# Antibody variants against a UPF0033 domain-containing protein

Target sequence: MTSDQMLDVTGLACPMPIIRTKKKMNDLAEGQVLEIHATDKGAKADLAAWAKSSGHELITQTEEGHVLKFWVRKGS

Starting Fv, with VH and VL each numbered sequentially: VH: EVQLVQSGAEVKKPGASVKVSCKASGYTFTKHTIHWVRQAPGQGLEWIGYIYPGAGETTYRRKFQGRVTMTADTSTSTVYMELSSLRSEDTAVYYCARLEFNLLTDELDMYWGQGTLVTVSS VL: DVQVTQSPSSLSASVGDRVTITCRSSQSVEDEYDEPSVSWYLHKPGKAPQLLIYENDERASGVPDRFSGSGSGTDFTLTISSLQPEDFATYYCQQDWKPPLTFGQGTKVEIK

Co-folded model of the target and the binder:
């Protein structure tokens, strides 16, 4: 999986992963991909809901051990 | 209305344990992390740890590892913080707290319990 | 653990004064994708703490705009642009980007 930027929010409790993701997305241009690493399982639902409501695209997600990884393309 | 209601004050002897409850209402209990923070008399705030009730996942500050246990009872929407092997320096007001981020308004709210005084004295 | 240290430990001020409190972390986490951040809290005796600022510069819900935060790296600042009677309290910074979450020792703002 390729990405234009990566955000590490492992070890952070909800809702901090989503808050930091929203802020980091401001650094990306439309069409760029943000890769997010999290450990709080609550982040999975939050990131999926946020991407959908914000017009972004959740491209894919994986779980490698205790680390959840998400790839989100910035929309308009 | 989001409310966190804690159990009442406790007086304990050194070496005992205490279990403080925090009953949540006004939101989906299993979707939000509860933090525990304490303040000893004349001291600053000290973070103890948090619990994610939906998965029962906990993280404790290393200082408390081995002495603290946090649990959640989803049937009563209550979290518990138990501290064992009490010492006089554990005398403090213990707070539960919850953060909520509103995805629609981009607003962060924080809700606190009223605090529970735990006194450890011989 | 990342420790944070506040300055000053206390200050005296009058209503209407501009107040600045600083918070310094014991280390800057320079991992490729880490961004240090702090939150700021207000605490009055007999009441629960109140979140003022998160992510260095974002106001929590209902917090007046006289409260502002700034900073990056290891140095962070809370500013109260015009102190009000209700602002006399103890203020805490908390680093929240690297567990365990740690608080500063507090800054007591007292009426002059």
């Amino acid at each position: 999986m390729t990405s234009d930027q990566m955000l590490d929010v492992t070890g952070l409790a909800c809702p901090m992963p989503i808050i930091r993701t929203k802020k980091k997305m401001n650094d990306l241009a439309e069409g760029q991909v943000l890769e997010i690493h999290a450990t709080d399982k609550g982040a999975k639902a939050d990131l999926a809901a946020w991407a959908k409501s914000s017009g972004h695209e959740l491209i894919t997600q994986t779980e490698e051990g205790h680390v959840l990884k998400f790839w989100v393309r910035k929309g308009s | 209305e989001v409310q966190l209601v804690q159990s009442g004050a406790e007086v304990k002897k050194p070496g005992a344990s205490v279990k403080v409850s925090c009953k949540a209402s006004g939101y989906t209990f299993t979707k939000h992390t509860i933090h525990w923070v304490r303040q000893a008399p004349g001291q600053g705030l000290e973070w103890i740890g948090y619990i994610y009730p939906g998965a029962g996942e906990t993280t404790y500050r290393r200082k408390f590892q081995g002495r603290v246990t946090m649990t959640a009872d989803t049937s009563t929407s209550t979290v518990y913080m138990e501290l064992s092997s009490l010492r006089s320096e554990d005398t403090a007001v213990y707070y539960c707290a919850r953060l909520e981020f509103n995805l629609l308004t981009d607003e962060l709210d924080m809700y606190w319990g009223q605090g529970t005084l735990v006194t450890v004295s011989s | 653990d990342v420790q944070v240290t506040q300055s000053p430990s206390s200050l005296s001020a009058s209503v209407g004064d501009r107040v600045t409190i600083t918070c310094r972390s014991s280390q800057s986490v320079e991992d490729e994708y880490d961004e240090p951040s702090v939150s700021w809290y207000l605490h009055k005796p007999g009441k629960a703490p109140q979140l003022l600022i998160y992510e260095n510069d974002e106001r929590a819900s209902g917090v007046p705009d006289r409260f502002s935060g700034s900073g990056s790296g290891t140095d962070f600042t809370l500013t109260i642009s015009s102190l009000q009677p209700e602002d006399f309290a103890t203020y805490y910074c908390q680093q929240d980007w690297k567990p365990p979450l740690t608080f500063g020792q507090g800054t007591k703002v007292e009426i002059k």

All structures and binding changes here are computed predictions, not measurements.

## The light-chain edge and the hydrophobic centre

Problem 1. VL Tyr33 rests against target Met6. Is the predicted effect of VL Tyr33Phe on affinity enhancing, neutral or detrimental?

Solution. Neutral, so the start remains the working design. Phenylalanine touches target Gln5 and Met6, and the hydroxyl appears dispensable.

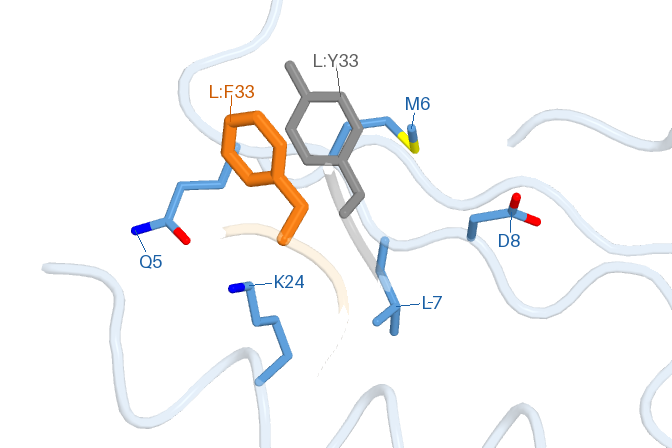
VL Tyr33Phe near target Gln5 and Met6, with the old side chain gray, the new orange and target residues blue. Only one of the repeated predictions is pictured each time, with dashes for its possible hydrogen bonds; a bond that most other predictions lack is treated as absent in the text.

Problem 2. VH Tyr52 touches target Gly42, VH Phe101 covers target Pro15, Ile19 and Lys22, and VL Glu58 grazes target Lys23. What would you expect from VH Tyr52His/Phe101Leu with VL Glu58Lys?

Solution. Weaker predicted binding, and the changes are dropped. The variant cannot be placed reliably, so no contacts explain the loss.

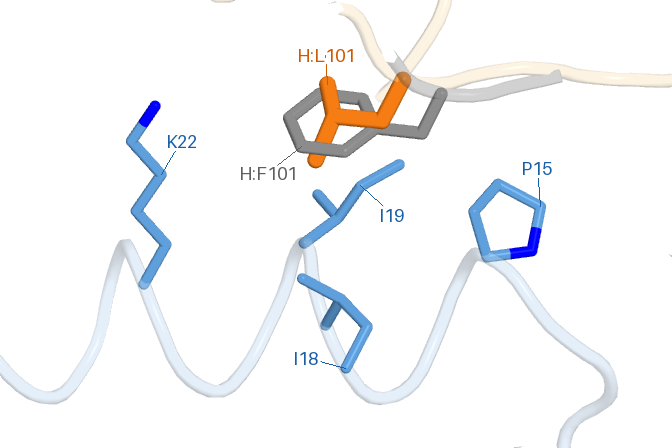
VH Phe101Leu with target Pro15, Ile18, Ile19 and Lys22.

## CDR-H2 and the light-chain loops

Problem 3. VH Tyr50 touches target Ala13, and VH Glu57 pairs with target Lys41 beside the like-charged Asp40. VL Glu55 salt-bridges target Arg20 and contacts Met16, Ile19 and Lys23. Does VH Tyr50Trp/Glu57Gln with VL Glu55Tyr leave binding intact?

Solution. Yes, and predicted binding improves, making this the working design. VH Trp50 spans target Ala13 and Asp40, VH Gln57 hydrogen-bonds to the target backbone at Thr39 and Lys41, and VL Tyr55 lies against target Arg20 and Lys23. Broader packing and less charge repulsion may both help, though no change is isolated.

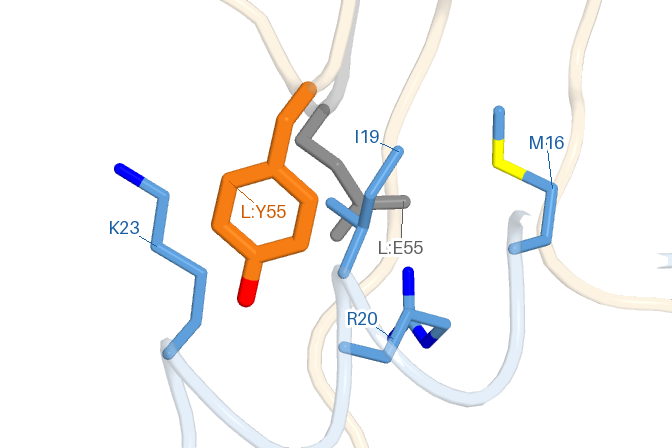
VL Glu55Tyr with target Met16, Ile19, Arg20 and Lys23.

Problem 4. VH Thr33 hydrogen-bonds to target Asp40, VH Gln57 holds the nearby target backbone, and VL Asp34 skims target Leu7, Asp8 and Arg20. How would you classify VH Thr33Lys/Gln57Glu with VL Asp34Tyr?

Solution. Detrimental in the model, and not kept. The pose shifts: VL Tyr34 reaches target Thr10 and Leu12, but VH Lys33 only brushes the target and VH Glu57 has no stable partner. Losing the hydrogen bonds around target Asp40 plausibly outweighs the gains.

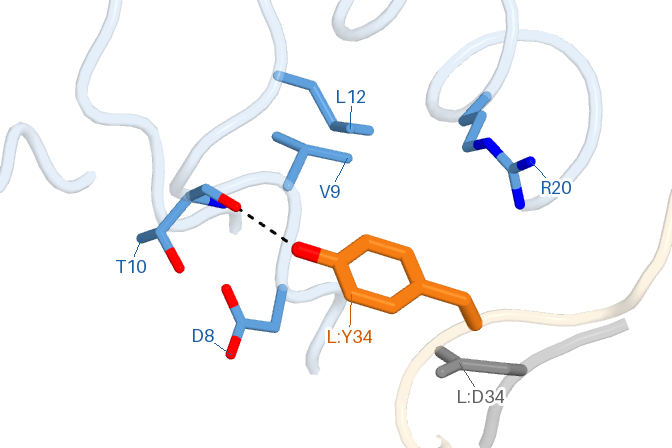
VL Asp34Tyr near target Asp8, Thr10 and Leu12, with the old binder laid onto the new pose.

## CDR-H3 and CDR-L1

Problem 5. VH Leu103 sits against target Ile18 and Trp50, VL Tyr33 now meets target Gln5 and Lys24, and VL Asp34 grazes target Asp8. What should VH Leu103Trp with VL Tyr33Thr/Asp34Glu do to binding?

Solution. It is predicted to strengthen it, and all three carry forward. VH Trp103 adds target Asp46, Ala49 and a hydrogen bond to Ser53. VL Thr33 pairs backbone to backbone with target Asp8, although VL Glu34 lies near that same acid. The larger indole may fill the helical surface better, but its share is uncertain.

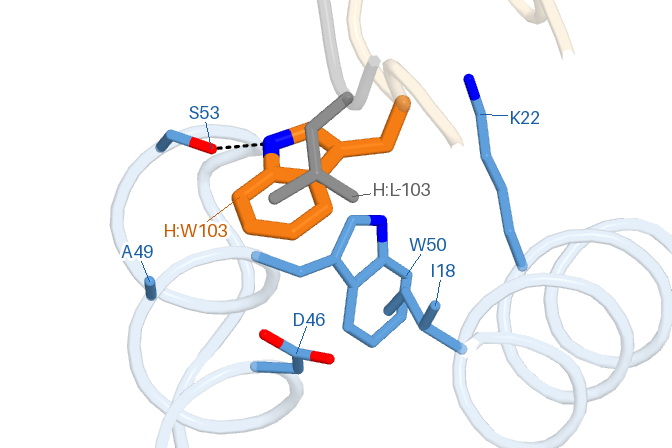
VH Leu103Trp with target Ile18, Ala49, Trp50 and Ser53.

Problem 6. VH Thr33 bonds to target Asp40, VH Phe101 covers target Pro15 and Ile19, and VL Thr33 meets target Met6 and Asp8. Does binding survive VH Thr33Lys/Phe101Tyr with VL Thr33Asn?

Solution. No, predicted binding is severely impaired, and the set is discarded. There is no dependable structure to interpret. VH Lys33 also appeared in round 4, which makes it a suspect without proving it responsible.

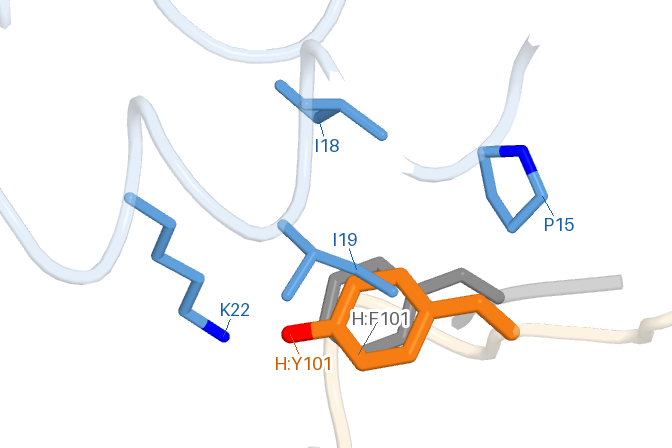
VH Phe101Tyr with target Pro15, Ile18, Ile19 and Lys22.

Problem 7. VL Thr33 touches target Met6 and bonds to the Asp8 backbone. Is the reversion VL Thr33Tyr enhancing, neutral or detrimental?

Solution. Neutral by prediction, so threonine stays. Tyrosine keeps both contacts, which suggests that the gain in round 5 came from the other changes.

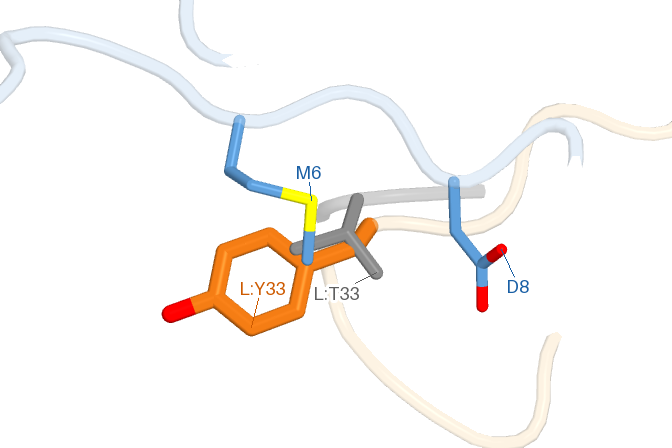
VL Thr33Tyr with target Met6 and Asp8.

Problem 8. VH Phe101 covers target Pro15 and Ile19, VL Tyr55 lies on target Arg20 and Lys23, and VL Trp97 skims target Leu12 and Arg20. What do you expect of VH Phe101Tyr with VL Tyr55Glu/Trp97Glu?

Solution. Probably nothing, the model says, and the working design stands. VH Tyr101 adds target Ile18, VL Glu55 salt-bridges target Arg20 and Lys23, and VL Glu97 remains peripheral. Charge pairing may substitute for aromatic packing on these basic residues.

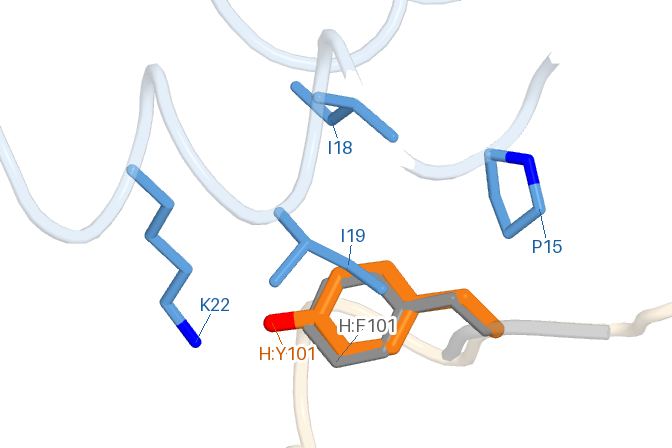
VH Phe101Tyr beside target Pro15, Ile18 and Ile19.

Problem 9. VL Thr33 lies along the target strand at Met6 and Asp8. Does VL Thr33Met leave binding intact?

Solution. Yes, predicted binding is essentially untouched, and threonine is retained. Methionine contacts target Gln5 and Met6 without the backbone bond, so this edge seems tolerant.

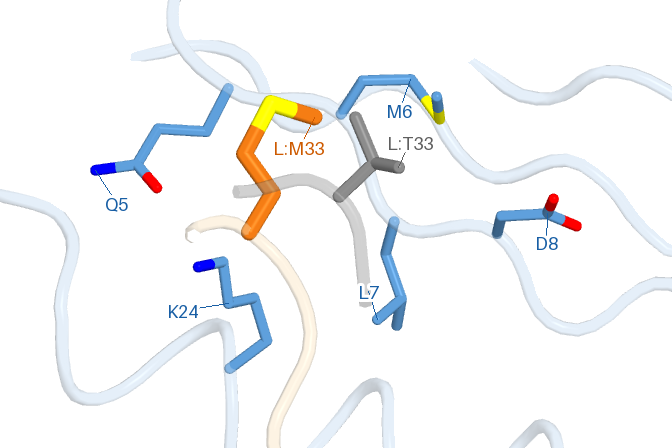
VL Thr33Met with target Gln5, Met6 and Asp8.

## The target's loops and neighbouring helices

Problem 10. VH Trp50 spans target Ala13 and Asp40, VL Thr33 meets target Met6 and Asp8, and VL Trp97 grazes target Leu12 and Arg20. How would you classify VH Trp50Tyr with VL Thr33Ile/Trp97Met?

Solution. Detrimental to computed affinity, and not adopted. VH Tyr50 and VL Met97 keep the same partners, VL Ile33 moves to target Lys24, and VL Ser37 loses its hydrogen bond to target Arg20. Either the smaller VH ring or the light-chain rearrangement could be responsible.

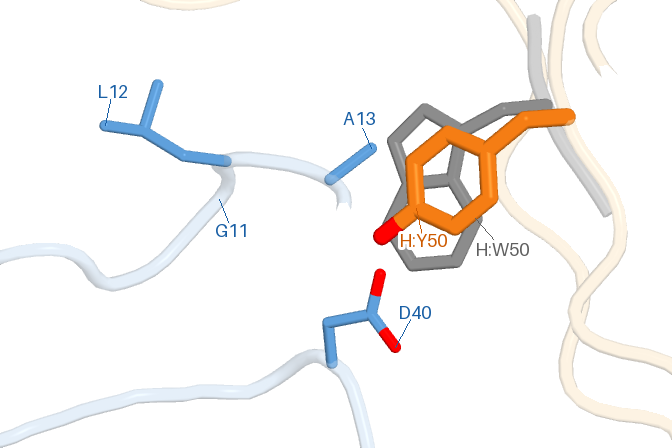
VH Trp50Tyr with target Gly11, Leu12, Ala13 and Asp40.

Problem 11. VH Trp50 touches target Ala13 and Asp40, VH Trp103 covers the target surface around Ile18 and Trp50, and VL Tyr55 meets target Arg20 and Lys23. What would VH Trp50Tyr/Trp103Leu with VL Tyr55Glu do to binding?

Solution. It is expected to weaken it, so the aromatics stay. VH Tyr50 loses target Asp40, and VH Leu103 loses target Asp46, Ala49 and Ser53. VL Glu55 regains a salt bridge to target Arg20, apparently too little to offset the reduced packing.

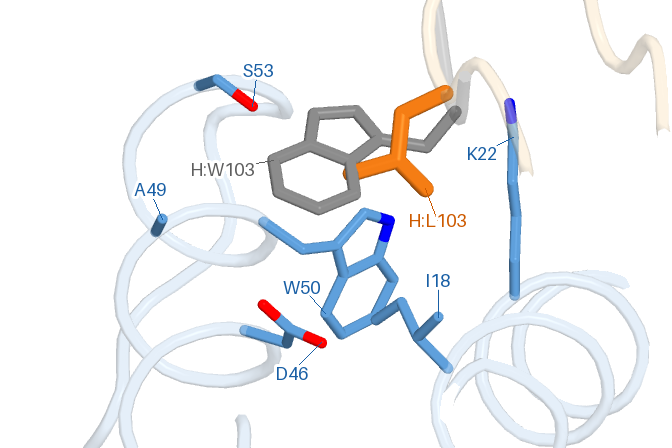
VH Trp103Leu with target Asp46, Ala49, Trp50 and Ser53.

Problem 12. VH Tyr52 leans on target Lys41 and Gly42. Does VH Tyr52Asn preserve binding?

Solution. Yes, and it improves modelled binding, so it joins the working design. VH Asn52 hydrogen-bonds to target Asp40, VH Trp50 gains a bond to the target Gly11 backbone, and VH Thr33 meets target Ala13. A compact donor seems to suit this acidic loop and let its neighbours settle closer.

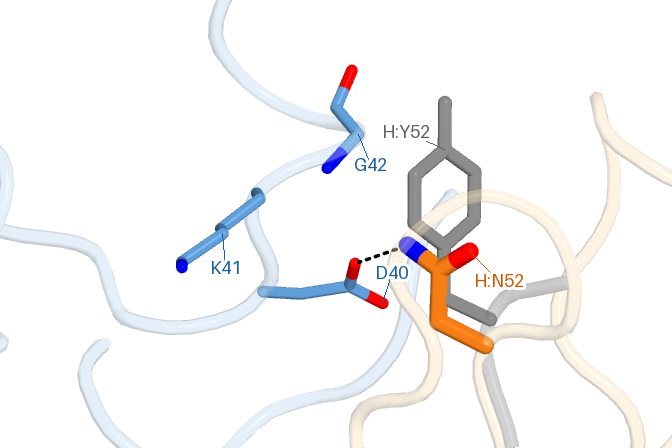
VH Tyr52Asn with target Asp40, Lys41 and Gly42.

Problem 13. VH Trp50 now contacts target Gly11, Leu12, Ala13 and Asp40, while VH Trp103 meets target Lys22, Ala49, Trp50 and Ser53. VH Met110 has no lasting target contact. Is VH Trp50Tyr/Trp103Leu/Met110Glu enhancing, neutral or detrimental?

Solution. Strongly detrimental in the prediction, and rejected. VH Tyr50 loses target Gly11 and Asp40, and VH Leu103 trades target Ala49 and Ser53 for Ile18. VH Glu110 still has no target partner, though its charge might disturb the antibody's own packing.

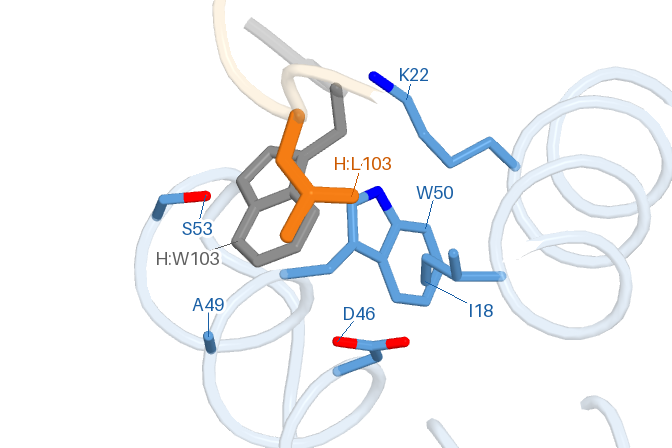
VH Trp103Leu beside target Ile18, Ala49, Trp50 and Ser53.

Problem 14. VH Trp50 bridges the target loops carrying Ala13 and Asp40. What would you expect from VH Trp50Ala alone?

Solution. Weaker predicted binding, so tryptophan remains. Alanine hardly reaches target Ala13, and VH Thr33 and Asn52 both lose their hydrogen bonds to target Asp40. The indole probably supports the surrounding network as well as making its own contacts.

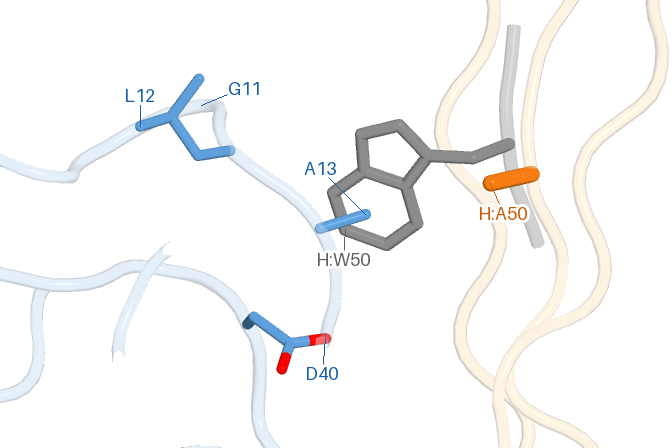
VH Trp50Ala with target Gly11, Leu12, Ala13 and Asp40.

Problem 15. VH Trp103 meets target Ala49, Trp50 and Ser53, VL Glu35 pairs with target Lys24 near the like-charged Asp27, and VL Tyr55 lies on target Arg20 and Lys23. Does VH Trp103Leu with VL Glu35Gln/Tyr55Glu leave binding intact?

Solution. Yes, computed binding is about the same, and the working design is unchanged. VH Leu103 touches target Ile18 and Trp50, VL Gln35 rests on target Leu7 and Lys24, and VL Glu55 salt-bridges target Arg20. Less repulsion from target Asp27 may compensate for the lost indole.

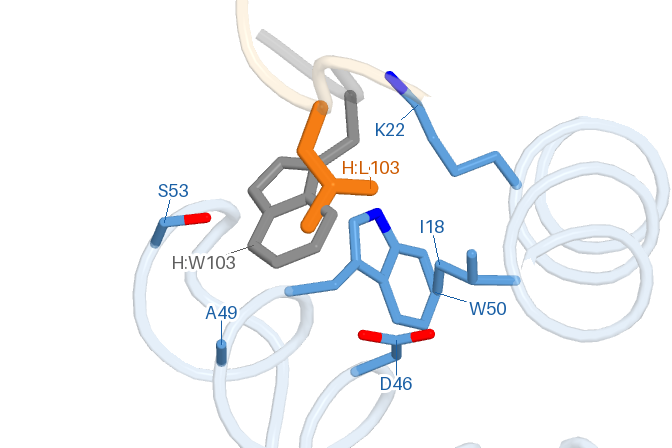
VH Trp103Leu near target Ile18, Lys22 and Trp50.

## What the target wants

The best design comes from round 12 and is predicted to bind far better than the start. It carries VH Tyr50Trp/Tyr52Asn/Glu57Gln/Leu103Trp and VL Tyr33Thr/Asp34Glu/Glu55Tyr.

Final sequence: VH: EVQLVQSGAEVKKPGASVKVSCKASGYTFTKHTIHWVRQAPGQGLEWIGWINPGAGQTTYRRKFQGRVTMTADTSTSTVYMELSSLRSEDTAVYYCARLEFNWLTDELDMYWGQGTLVTVSS VL: DVQVTQSPSSLSASVGDRVTITCRSSQSVEDETEEPSVSWYLHKPGKAPQLLIYYNDERASGVPDRFSGSGSGTDFTLTISSLQPEDFATYYCQQDWKPPLTFGQGTKVEIK

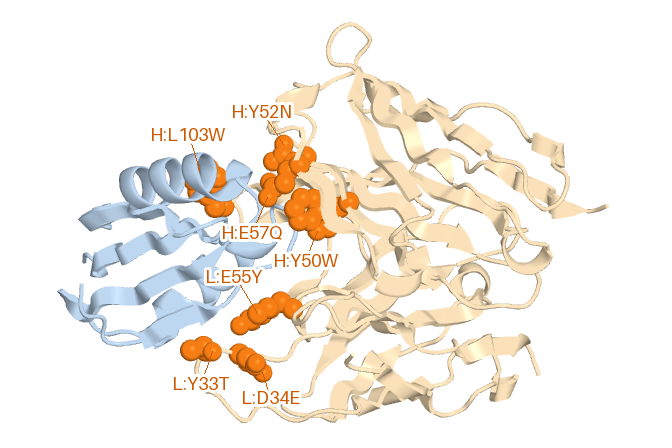
The final complex, with the target pale blue, the binder pale orange and side chains that differ from the start as orange spheres.

The predictions most clearly favor VH Trp50 across the target's Ala13 and Asp40 loops and VH Asn52 as a small hydrogen-bond donor, each supported by a single change. Uncharged polar VH Thr33 and Gln57 complete that network.

On the target's Pro15 and helices, they favor hydrophobic cover: an aromatic at VH 101, flanked by VH Leu99 and Leu108, and tryptophan at VH 103, though leucine serves in one combination. Target Arg20, Lys22 and Lys23 suit acidic partners such as VH Asp106 and VL Glu58, with tyrosine or glutamate workable at VL 55. VL 33 accepts varied side chains.

The predictions argue against shrinking VH Trp50. Less certainly, since these came in groups, they also disfavor lysine at VH 33 and glutamate at VH 57 or VH 110.